Tuning a nanobody against a DUF2442 protein

The target is a DUF2442 domain-containing protein from the Terrabacteria group, possibly just one domain of it. The site is a patch of strands with neighboring helices and loops, mixing acidic and hydrophobic side chains. Nothing here has been measured: both structures and outcomes are computed predictions.

Target sequence: MSSSIVHHPNSPPKATSARVSDEHLVVVLADGRELTVPLAWFDWLASAAPAQRVDLEIVEGGHGIWWPSLDDGLSVAGLMGVSEGD

Starting nanobody: QVQLQESGGGLVQAGGSLTLSCAVSGLKSSFDLLGWFRQAPGKEREFVAAIDRIGGPTYYTDSVKGRFTISRDNAKNTVFLQMNSLKPEDTAVYYCAAGRSFDADYLGTDERYAYWGQGTQVTVSS

Computed backbone of the complex, before any changes:
């Protein structure tokens, strides 16, 4: 597997992993960046039990993050738009 | 409970214009792809247009490109299809649909969309 270094990002970057802290979702991108967003931006995630919030998987080749026990998820492209100042 | 309700269909003369609306409620965050399909009598349902999240890219089938415009109203959870320069071959039942923006499937296939409205009839007279 390639390292986290990305030389030429020409499209929305793909997630390689994600983690949830008490108040934030952190997404590690293939181009080497980390995207951090508040959990409070997503009511269904913020109101979930801590065990459910950490139970996530990277899906669709890095384009999505899925929470099986919550039956919902987020798009990486959408997170990039929200984090950029929306 | 997810609800998609189309409105704005009707009878219009060729060359005319019509705006379809789709009111959306109950969708989860992962369902941020909204689209329009249509089905003429005796034909398969076909893709018309889609918008991949608020402010995201728009997509159109070739036969409507330049004539139809898809848009969203963030405040009202409503998606619109502005149809200009209507032709008799645009006559169909038009369906609003919702799918996940991160699925890999081609956005013009029915399988990409999990939720569908009941449809609204558009009839274009010559």
């Amino acid at each position: 597997m390639s390292s986290s270094i990305v030389h030429h990002p020409n499209s929305p970057p793909k997630a390689t992993s994600a983690r949830v802290s008490d108040e934030h979702l952190v997404v590690v991108l293939a181009d080497g960046r980390e995207l951090t967003v508040p959990l409070a931006w997503f009511d269904w995630l913020a109101s979930a039990a801590p065990a459910q919030r950490v139970d996530l998987e990277i899906v669709e080749g890095g384009h999505g993050i899925w929470w099986p026990s919550l039956d919902d998820g987020l798009s990486v492209a959408g997170l990039m738009g929200v984090s950029e100042g929306d | 409970q997810v609800q998609l309700q189309e409105s704005g269909g009707g009878l219009v003369q060729a060359g005319g214009s019509l705006t379809l609306s789709c009111a959306v409620s109950g969708l989860k965050s992962s369902f941020d792809l909204l689209g329009w399909f249509r089905q003429a009598p005796g034909k398969e349902r076909e893709f018309v247009a889609a918008i991949d999240r608020i402010g995201g890219p728009t997509y159109y089938t070739d036969s409507v490109k330049g004539r139809f415009t898809i848009s969203r109203d963030n405040a009202k959870n409503t998606v619109f299809l502005q149809m200009n320069s209507l032709k008799p071959e645009d006559t169909a039942v038009y369906y609003c649909a919702a799918g996940r923006s991160f699925d890999a499937d081609y956005l013009g296939t029915d399988e990409r969309y999990a939720y569908w409205g009941q449809g609204t009839q558009v009839t274009v007279s010559s």

Numbering runs sequentially along each chain, without an antibody scheme. Each candidate is compared with the parent sequence, meaning the best design so far. Initially, the binder's CDR1 residues Lys28, Ser29 and Ser30 meet the target around Trp44 and Asp71 to Gly73. In CDR3, Phe102 lies against the target's Val59, Glu60, His63, Gly64, Trp66, Leu74 and Ser75.

Here's my read on S30T: probably a loss in affinity. The binder's Ser30 hydrogen-bonds to target Asp72 and pairs backbones with Gly73. Threonine keeps the hydroxyl, yet the model finds no reliable pose, perhaps because the extra methyl crowds this close approach.

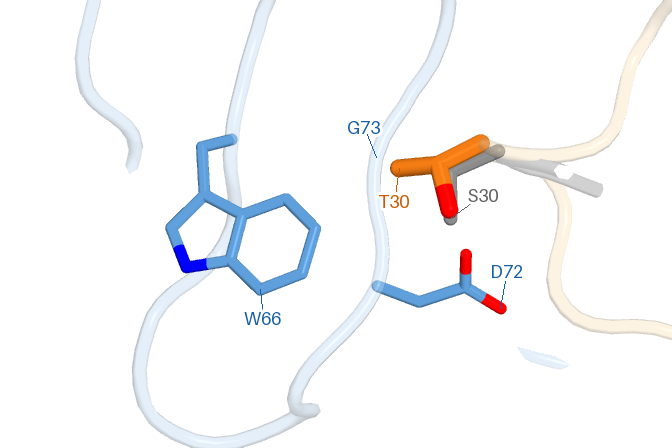
S30T beside target Trp66, Asp72 and Gly73, with the old side chain gray, the new one orange and target residues blue. The close-ups each come from a single predicted structure, whose polar contacts are dashed; only those that persist from model to model count as bonds in the text.

What K28Y, S29V and D103N produce together is weaker predicted binding. Tyrosine cannot reproduce Lys28's salt bridge to target Asp71, and valine lacks the hydroxyl Ser29 offers target Trp44. Neutralizing Asp103 might ease repulsion from target Glu60, but with no dependable pose, the effects can't be separated.

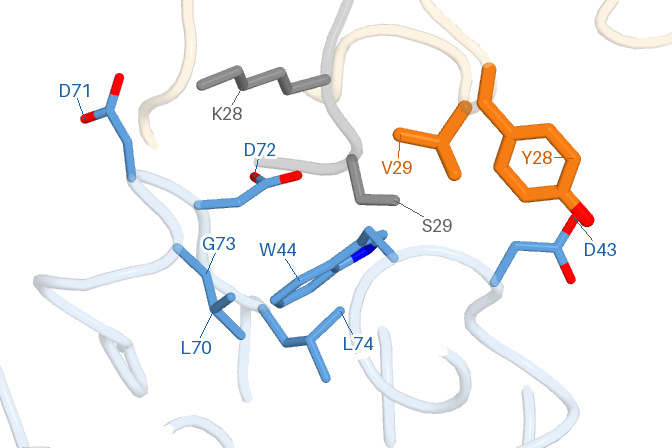
K28Y and S29V overlaid on the earlier pose, near target Trp44, Asp71 and Asp72.

Computationally, the binder carrying D32G and S101A compares favorably with the parent sequence. Position 32 in CDR1 has no persistent contact either way, and position 101 in CDR3 still just grazes target Ser75, so contacts don't explain the gain. Both changes carry forward.

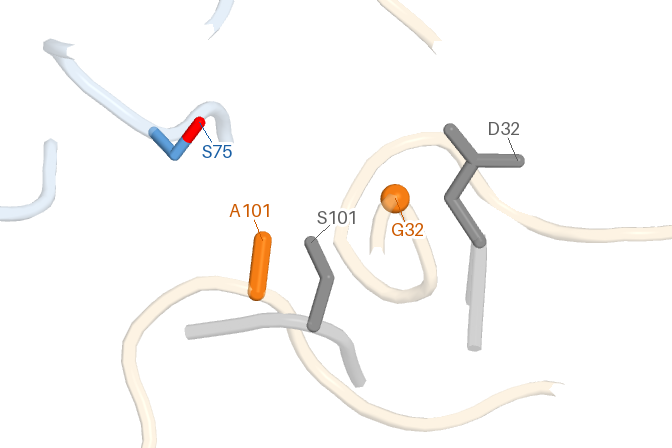
D32G and S101A with target Ser75.

The D52Y variant is predicted to be a much weaker binder than the parent sequence. Asp52, in CDR2, hydrogen-bonds to target Ser75 and the backbone of Gly78. A bulky ring presumably can't stand in for that short carboxylate in this arrangement, and no convincing pose emerges.

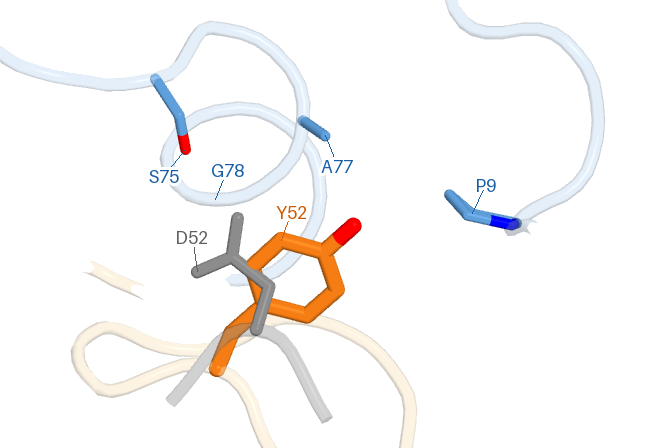
D52Y near target Ser75, Ala77 and Gly78.

Once F31S is in place, the binder is expected to hold the target far more loosely. Phe31 has no lasting target contact, yet serine leaves the pose uncertain. My guess is that a hydrophobic side chain here supports CDR1's shape.

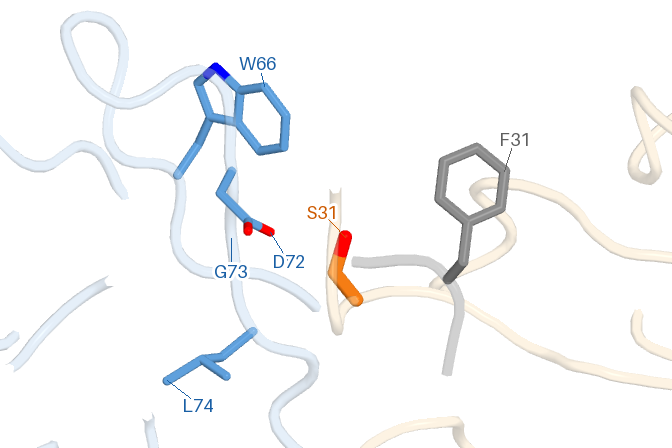
F31S near target Trp66, Asp72, Gly73 and Leu74.

Next is G55R, and predicted affinity worsens sharply. Gly55 in CDR2 brushes target Gly78, Gly81 and Val82, while the arginine version has no trustworthy pose. The turn may need glycine's flexibility, or simply lack room.

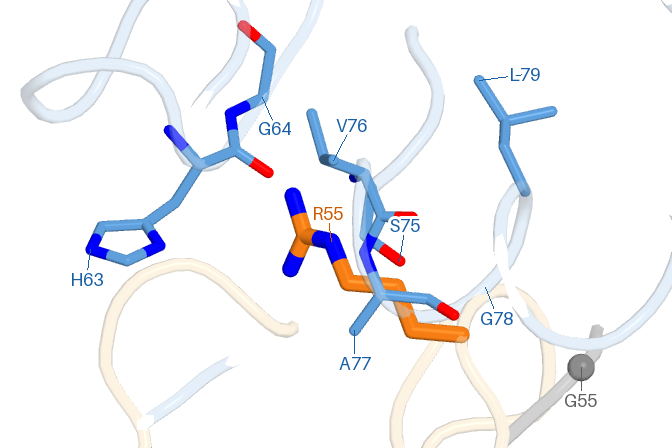
G55R overlaid on the earlier pose, near target Ser75, Ala77, Gly78 and Leu79.

My read on F31V, D52Y and L107T together: probably a large gain in affinity. The pose shifts. Position 52 gives up its bonds to target Ser75 and Gly78, and the new tyrosine rests against target Glu84 and Gly85, with binder Pro57 also reaching Gly85. Neither position 31 nor position 107 in CDR3 touches the target consistently, before or after.

Since D52Y alone was a heavy predicted loss, its value apparently depends on one or both companions. Valine, unlike serine, also keeps position 31 hydrophobic. All three changes join the parent sequence.

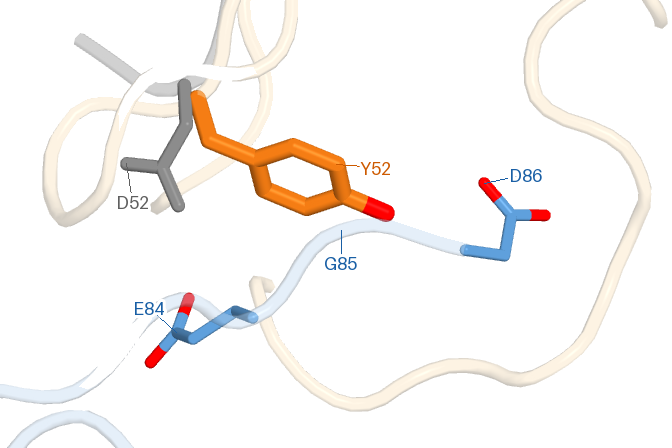
D52Y with target Glu84, Gly85 and Asp86, the old binder overlaid on the new pose.

Y59Q with R100Y produces much weaker modelled binding. Tyr59 in CDR2 leans on and hydrogen-bonds to target Asp86, contacts that glutamine loses. In CDR3, Tyr100 still lies against target Trp66 but cannot make Arg100's salt bridge to Glu60. Either loss could matter.

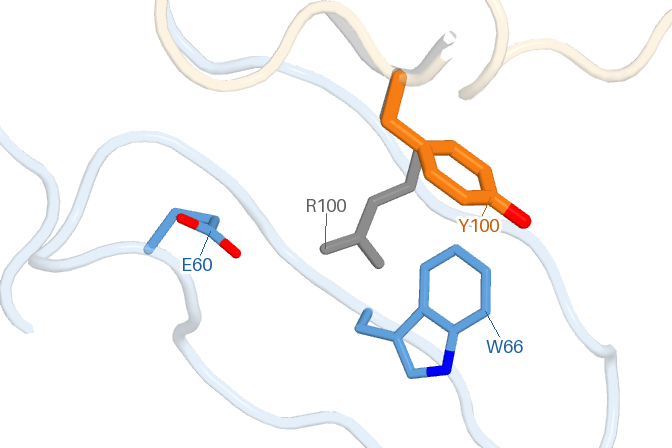
R100Y with target Glu60 and Trp66.

Computationally, P57N binds better than the parent sequence. This CDR2 position trades packing against target Gly85 for a hydrogen bond to the backbone of Glu84. Asparagine can donate such bonds and proline cannot, which plausibly explains the gain. The change is kept.

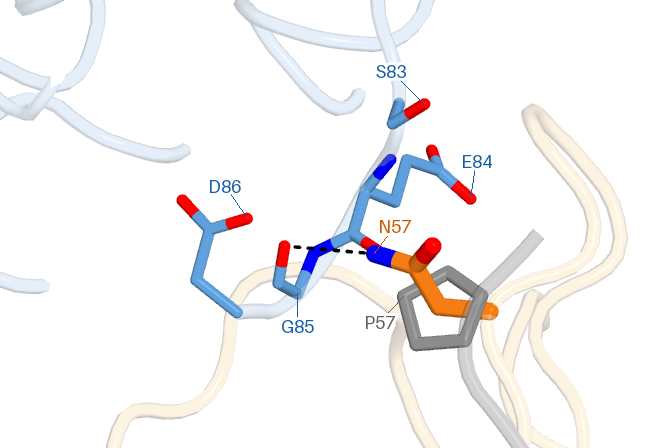
P57N beside target Ser83, Glu84, Gly85 and Asp86.

The variant with G32N, A104P and Y106L is predicted to be a far weaker binder. The pose moves: position 32 grazes target Ser75 instead of Glu84, and position 104, previously just brushing Glu60, settles against target Pro12, His63 and Ala77. Position 106 stays out of contact. Binder Ser29, Ser30 and Ile54 pick up contacts, but Lys28 loses its bond to target Asp71's backbone and its packing on Asp72, and Ser29 its bond to Trp44. The new contacts apparently don't compensate.

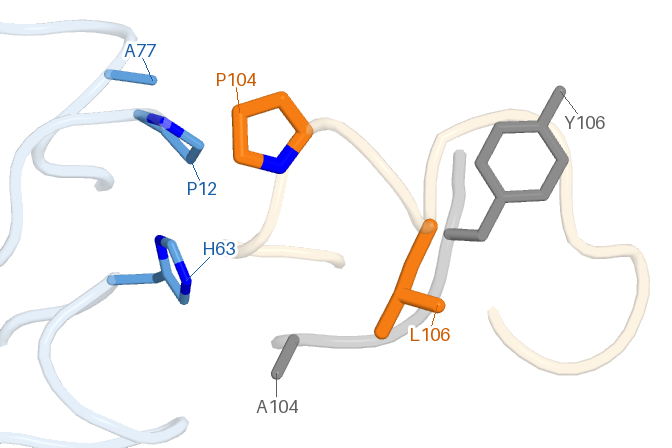
A104P and Y106L with target Pro12, His63 and Ala77, the old binder overlaid on the new pose.

With L33A, A104P and G108S in place, the binder is expected to bind much more loosely. None of the new residues holds a target contact. Binder Ser30 and Asp103 gain packing on target Trp66 and His63 respectively, but Tyr52 and Ile54 lose theirs on the Glu84–Gly85 stretch. That suggests an indirect effect through loop shape.

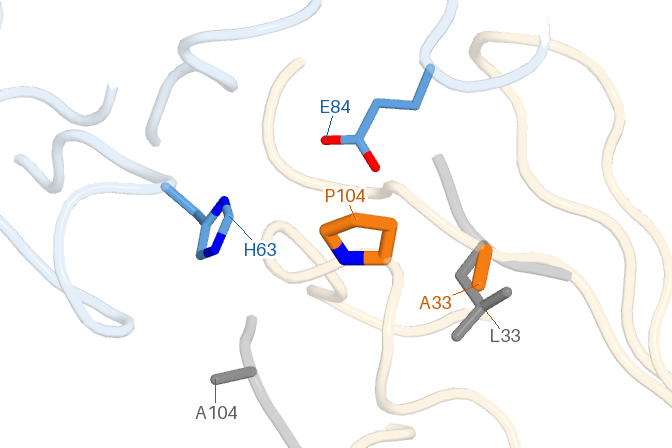
L33A and A104P with target His63 and Glu84, the old binder overlaid on the new pose.

For G32N with D110E, predicted affinity falls steeply. Position 110 in CDR3 makes no steady contact as either acid. Asn32 again skims target Ser75, the pose shifts, and binder Asp103 meets target His63 while Tyr52 and Ile54 lose their packing on the Glu84 loop.

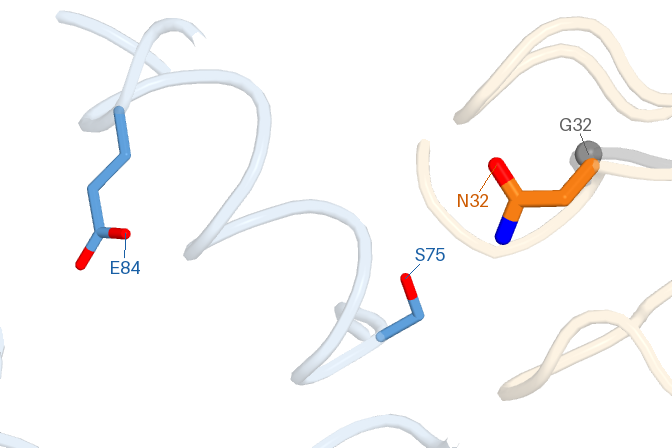
G32N with target Ser75 and Glu84.

My read on Y106L, G108S and A114D: probably a large loss in affinity. These CDR3 positions have no stable target contact before or after, yet binder Arg100 loses its salt bridge to target Glu60. They may help position the part of the loop that binds.

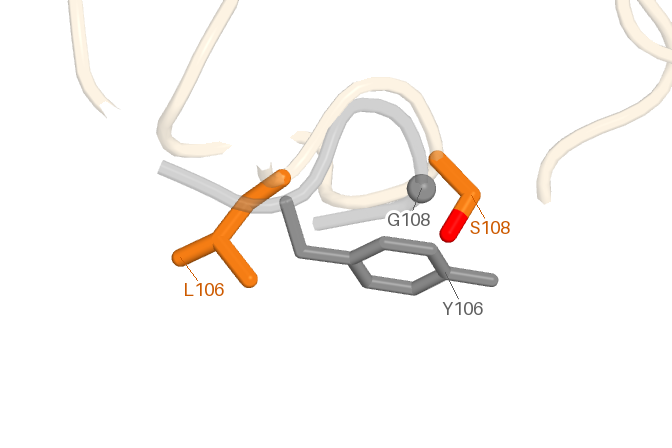
Y106L and G108S, with no target residue close enough to draw.

What A104P produces alone is weaker predicted binding. Proline skims target Glu60 just as alanine does, while over in CDR2, Tyr59 loses its bond to the backbone of target Asp86. Proline's rigid backbone may nudge the binder's seating, though local contacts offer no explanation.

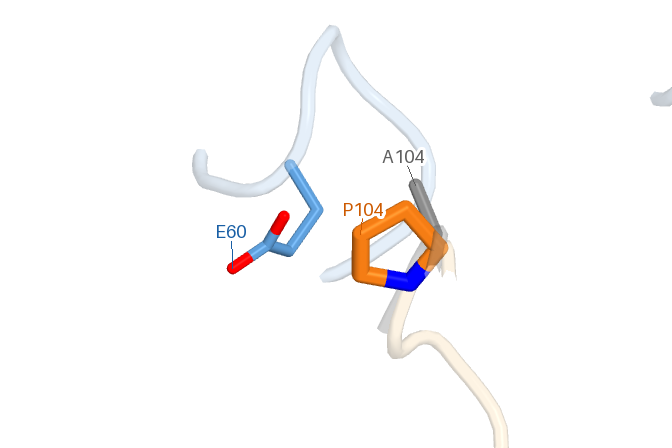
A104P beside target Glu60.

Computationally, A104P with D110E compares very unfavorably with the parent sequence. In a shifted pose, Pro104 meets target Pro12 and His63, and binder Phe102 and Asp103 gain contacts, but Tyr52 and Ile54 again lose their packing on the target's Glu84 loop. The drop exceeds that of A104P alone, suggesting D110E adds a cost despite staying off the target.

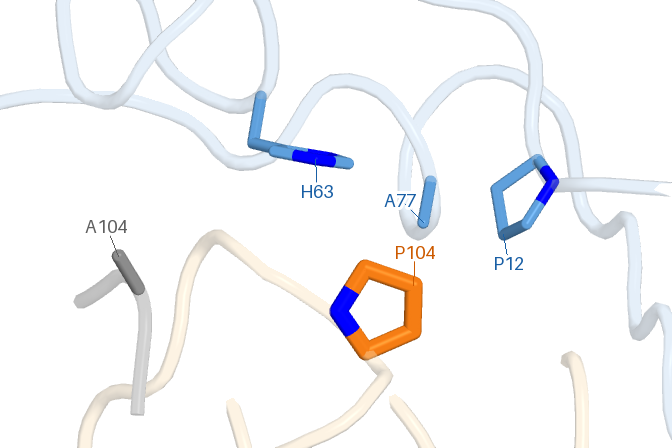
A104P with target Pro12, His63 and Ala77, the old binder overlaid on the new pose.

The variant with R53S, N57K and F102Y is a much weaker binder in the model, with no reliable pose. It removes Arg53's light touch on target Glu84, replaces the asparagine bonded to that residue's backbone, and adds a hydroxyl to the closely surrounded Phe102. This candidate can't apportion the blame.

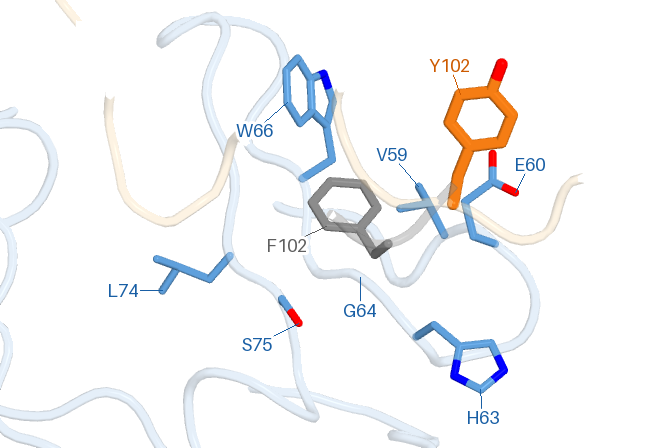
F102Y overlaid on the earlier pose, among target Val59, Glu60, His63, Trp66 and Leu74.

Once G32N goes in alone, the binder is expected to bind more loosely. Position 32 swaps its light touch on target Glu84 for Ser75, and the pose shifts. Binder Phe102 and Asp103 gain contacts, while Tyr52 and Ile54 lose their packing on the Glu84 loop. Glycine's small size or flexibility may permit the better seating, which would also fit the earlier gain when Asp32 was replaced.

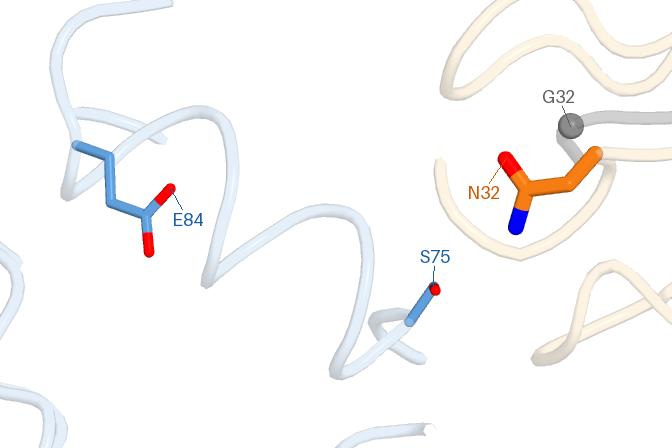
G32N with target Ser75 and Glu84.

For F102Y alone, predicted affinity drops heavily and no credible pose remains. Phe102 nestles among target Val59, Trp66, Leu74 and their neighbors, where a hydroxyl probably finds neither room nor a bonding partner. This change could by itself account for the preceding triple's large loss.

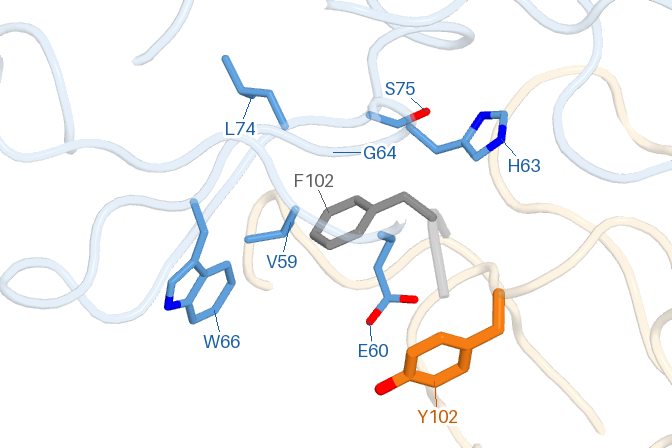
F102Y overlaid on the earlier pose, among target Val59, His63, Gly64, Trp66, Leu74 and Ser75.

The best design overall is the P57N candidate, carrying F31V, D32G, D52Y, P57N, S101A and L107T. It is predicted to bind far better than the start, with a confidently modelled interface.

Final sequence: QVQLQESGGGLVQAGGSLTLSCAVSGLKSSVGLLGWFRQAPGKEREFVAAIYRIGGNTYYTDSVKGRFTISRDNAKNTVFLQMNSLKPEDTAVYYCAAGRAFDADYTGTDERYAYWGQGTQVTVSS

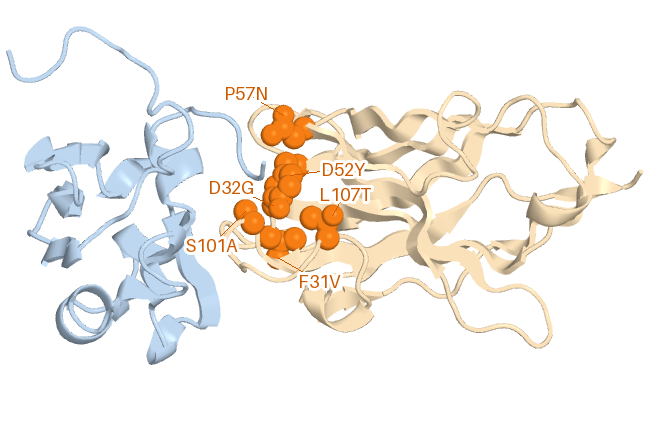
The final complex, target pale blue and binder pale orange, with changed side chains as orange spheres.

So what does this target want? The predictions favor phenylalanine at binder position 102, against the target's Val59, Trp66 and Leu74, with Arg100 nearby pairing with Glu60. In CDR1, they favor a positive Lys28 facing target Asp71 and small, hydrogen-bonding serines at 29 and 30 for Trp44 and Asp72. In CDR2, Tyr52 and Ile54 pack on the target's Glu84 loop, while Asn57 and Tyr59 donate hydrogen bonds to its backbone. Tyr52 is favored only as tested alongside Val31 and Thr107, and the evidence for positions 28, 29, 59 and 100 comes from combined changes.

The predictions also favor a hydrophobic residue at 31 and glycine at 32 and 55. They argue against threonine at 30, tyrosine at 102, proline at 104, and assuming that CDR3 residues off the interface are free to vary. New contacts near target His63 repeatedly come with weaker modelled binding when the established CDR1 or CDR2 contacts are lost along the way.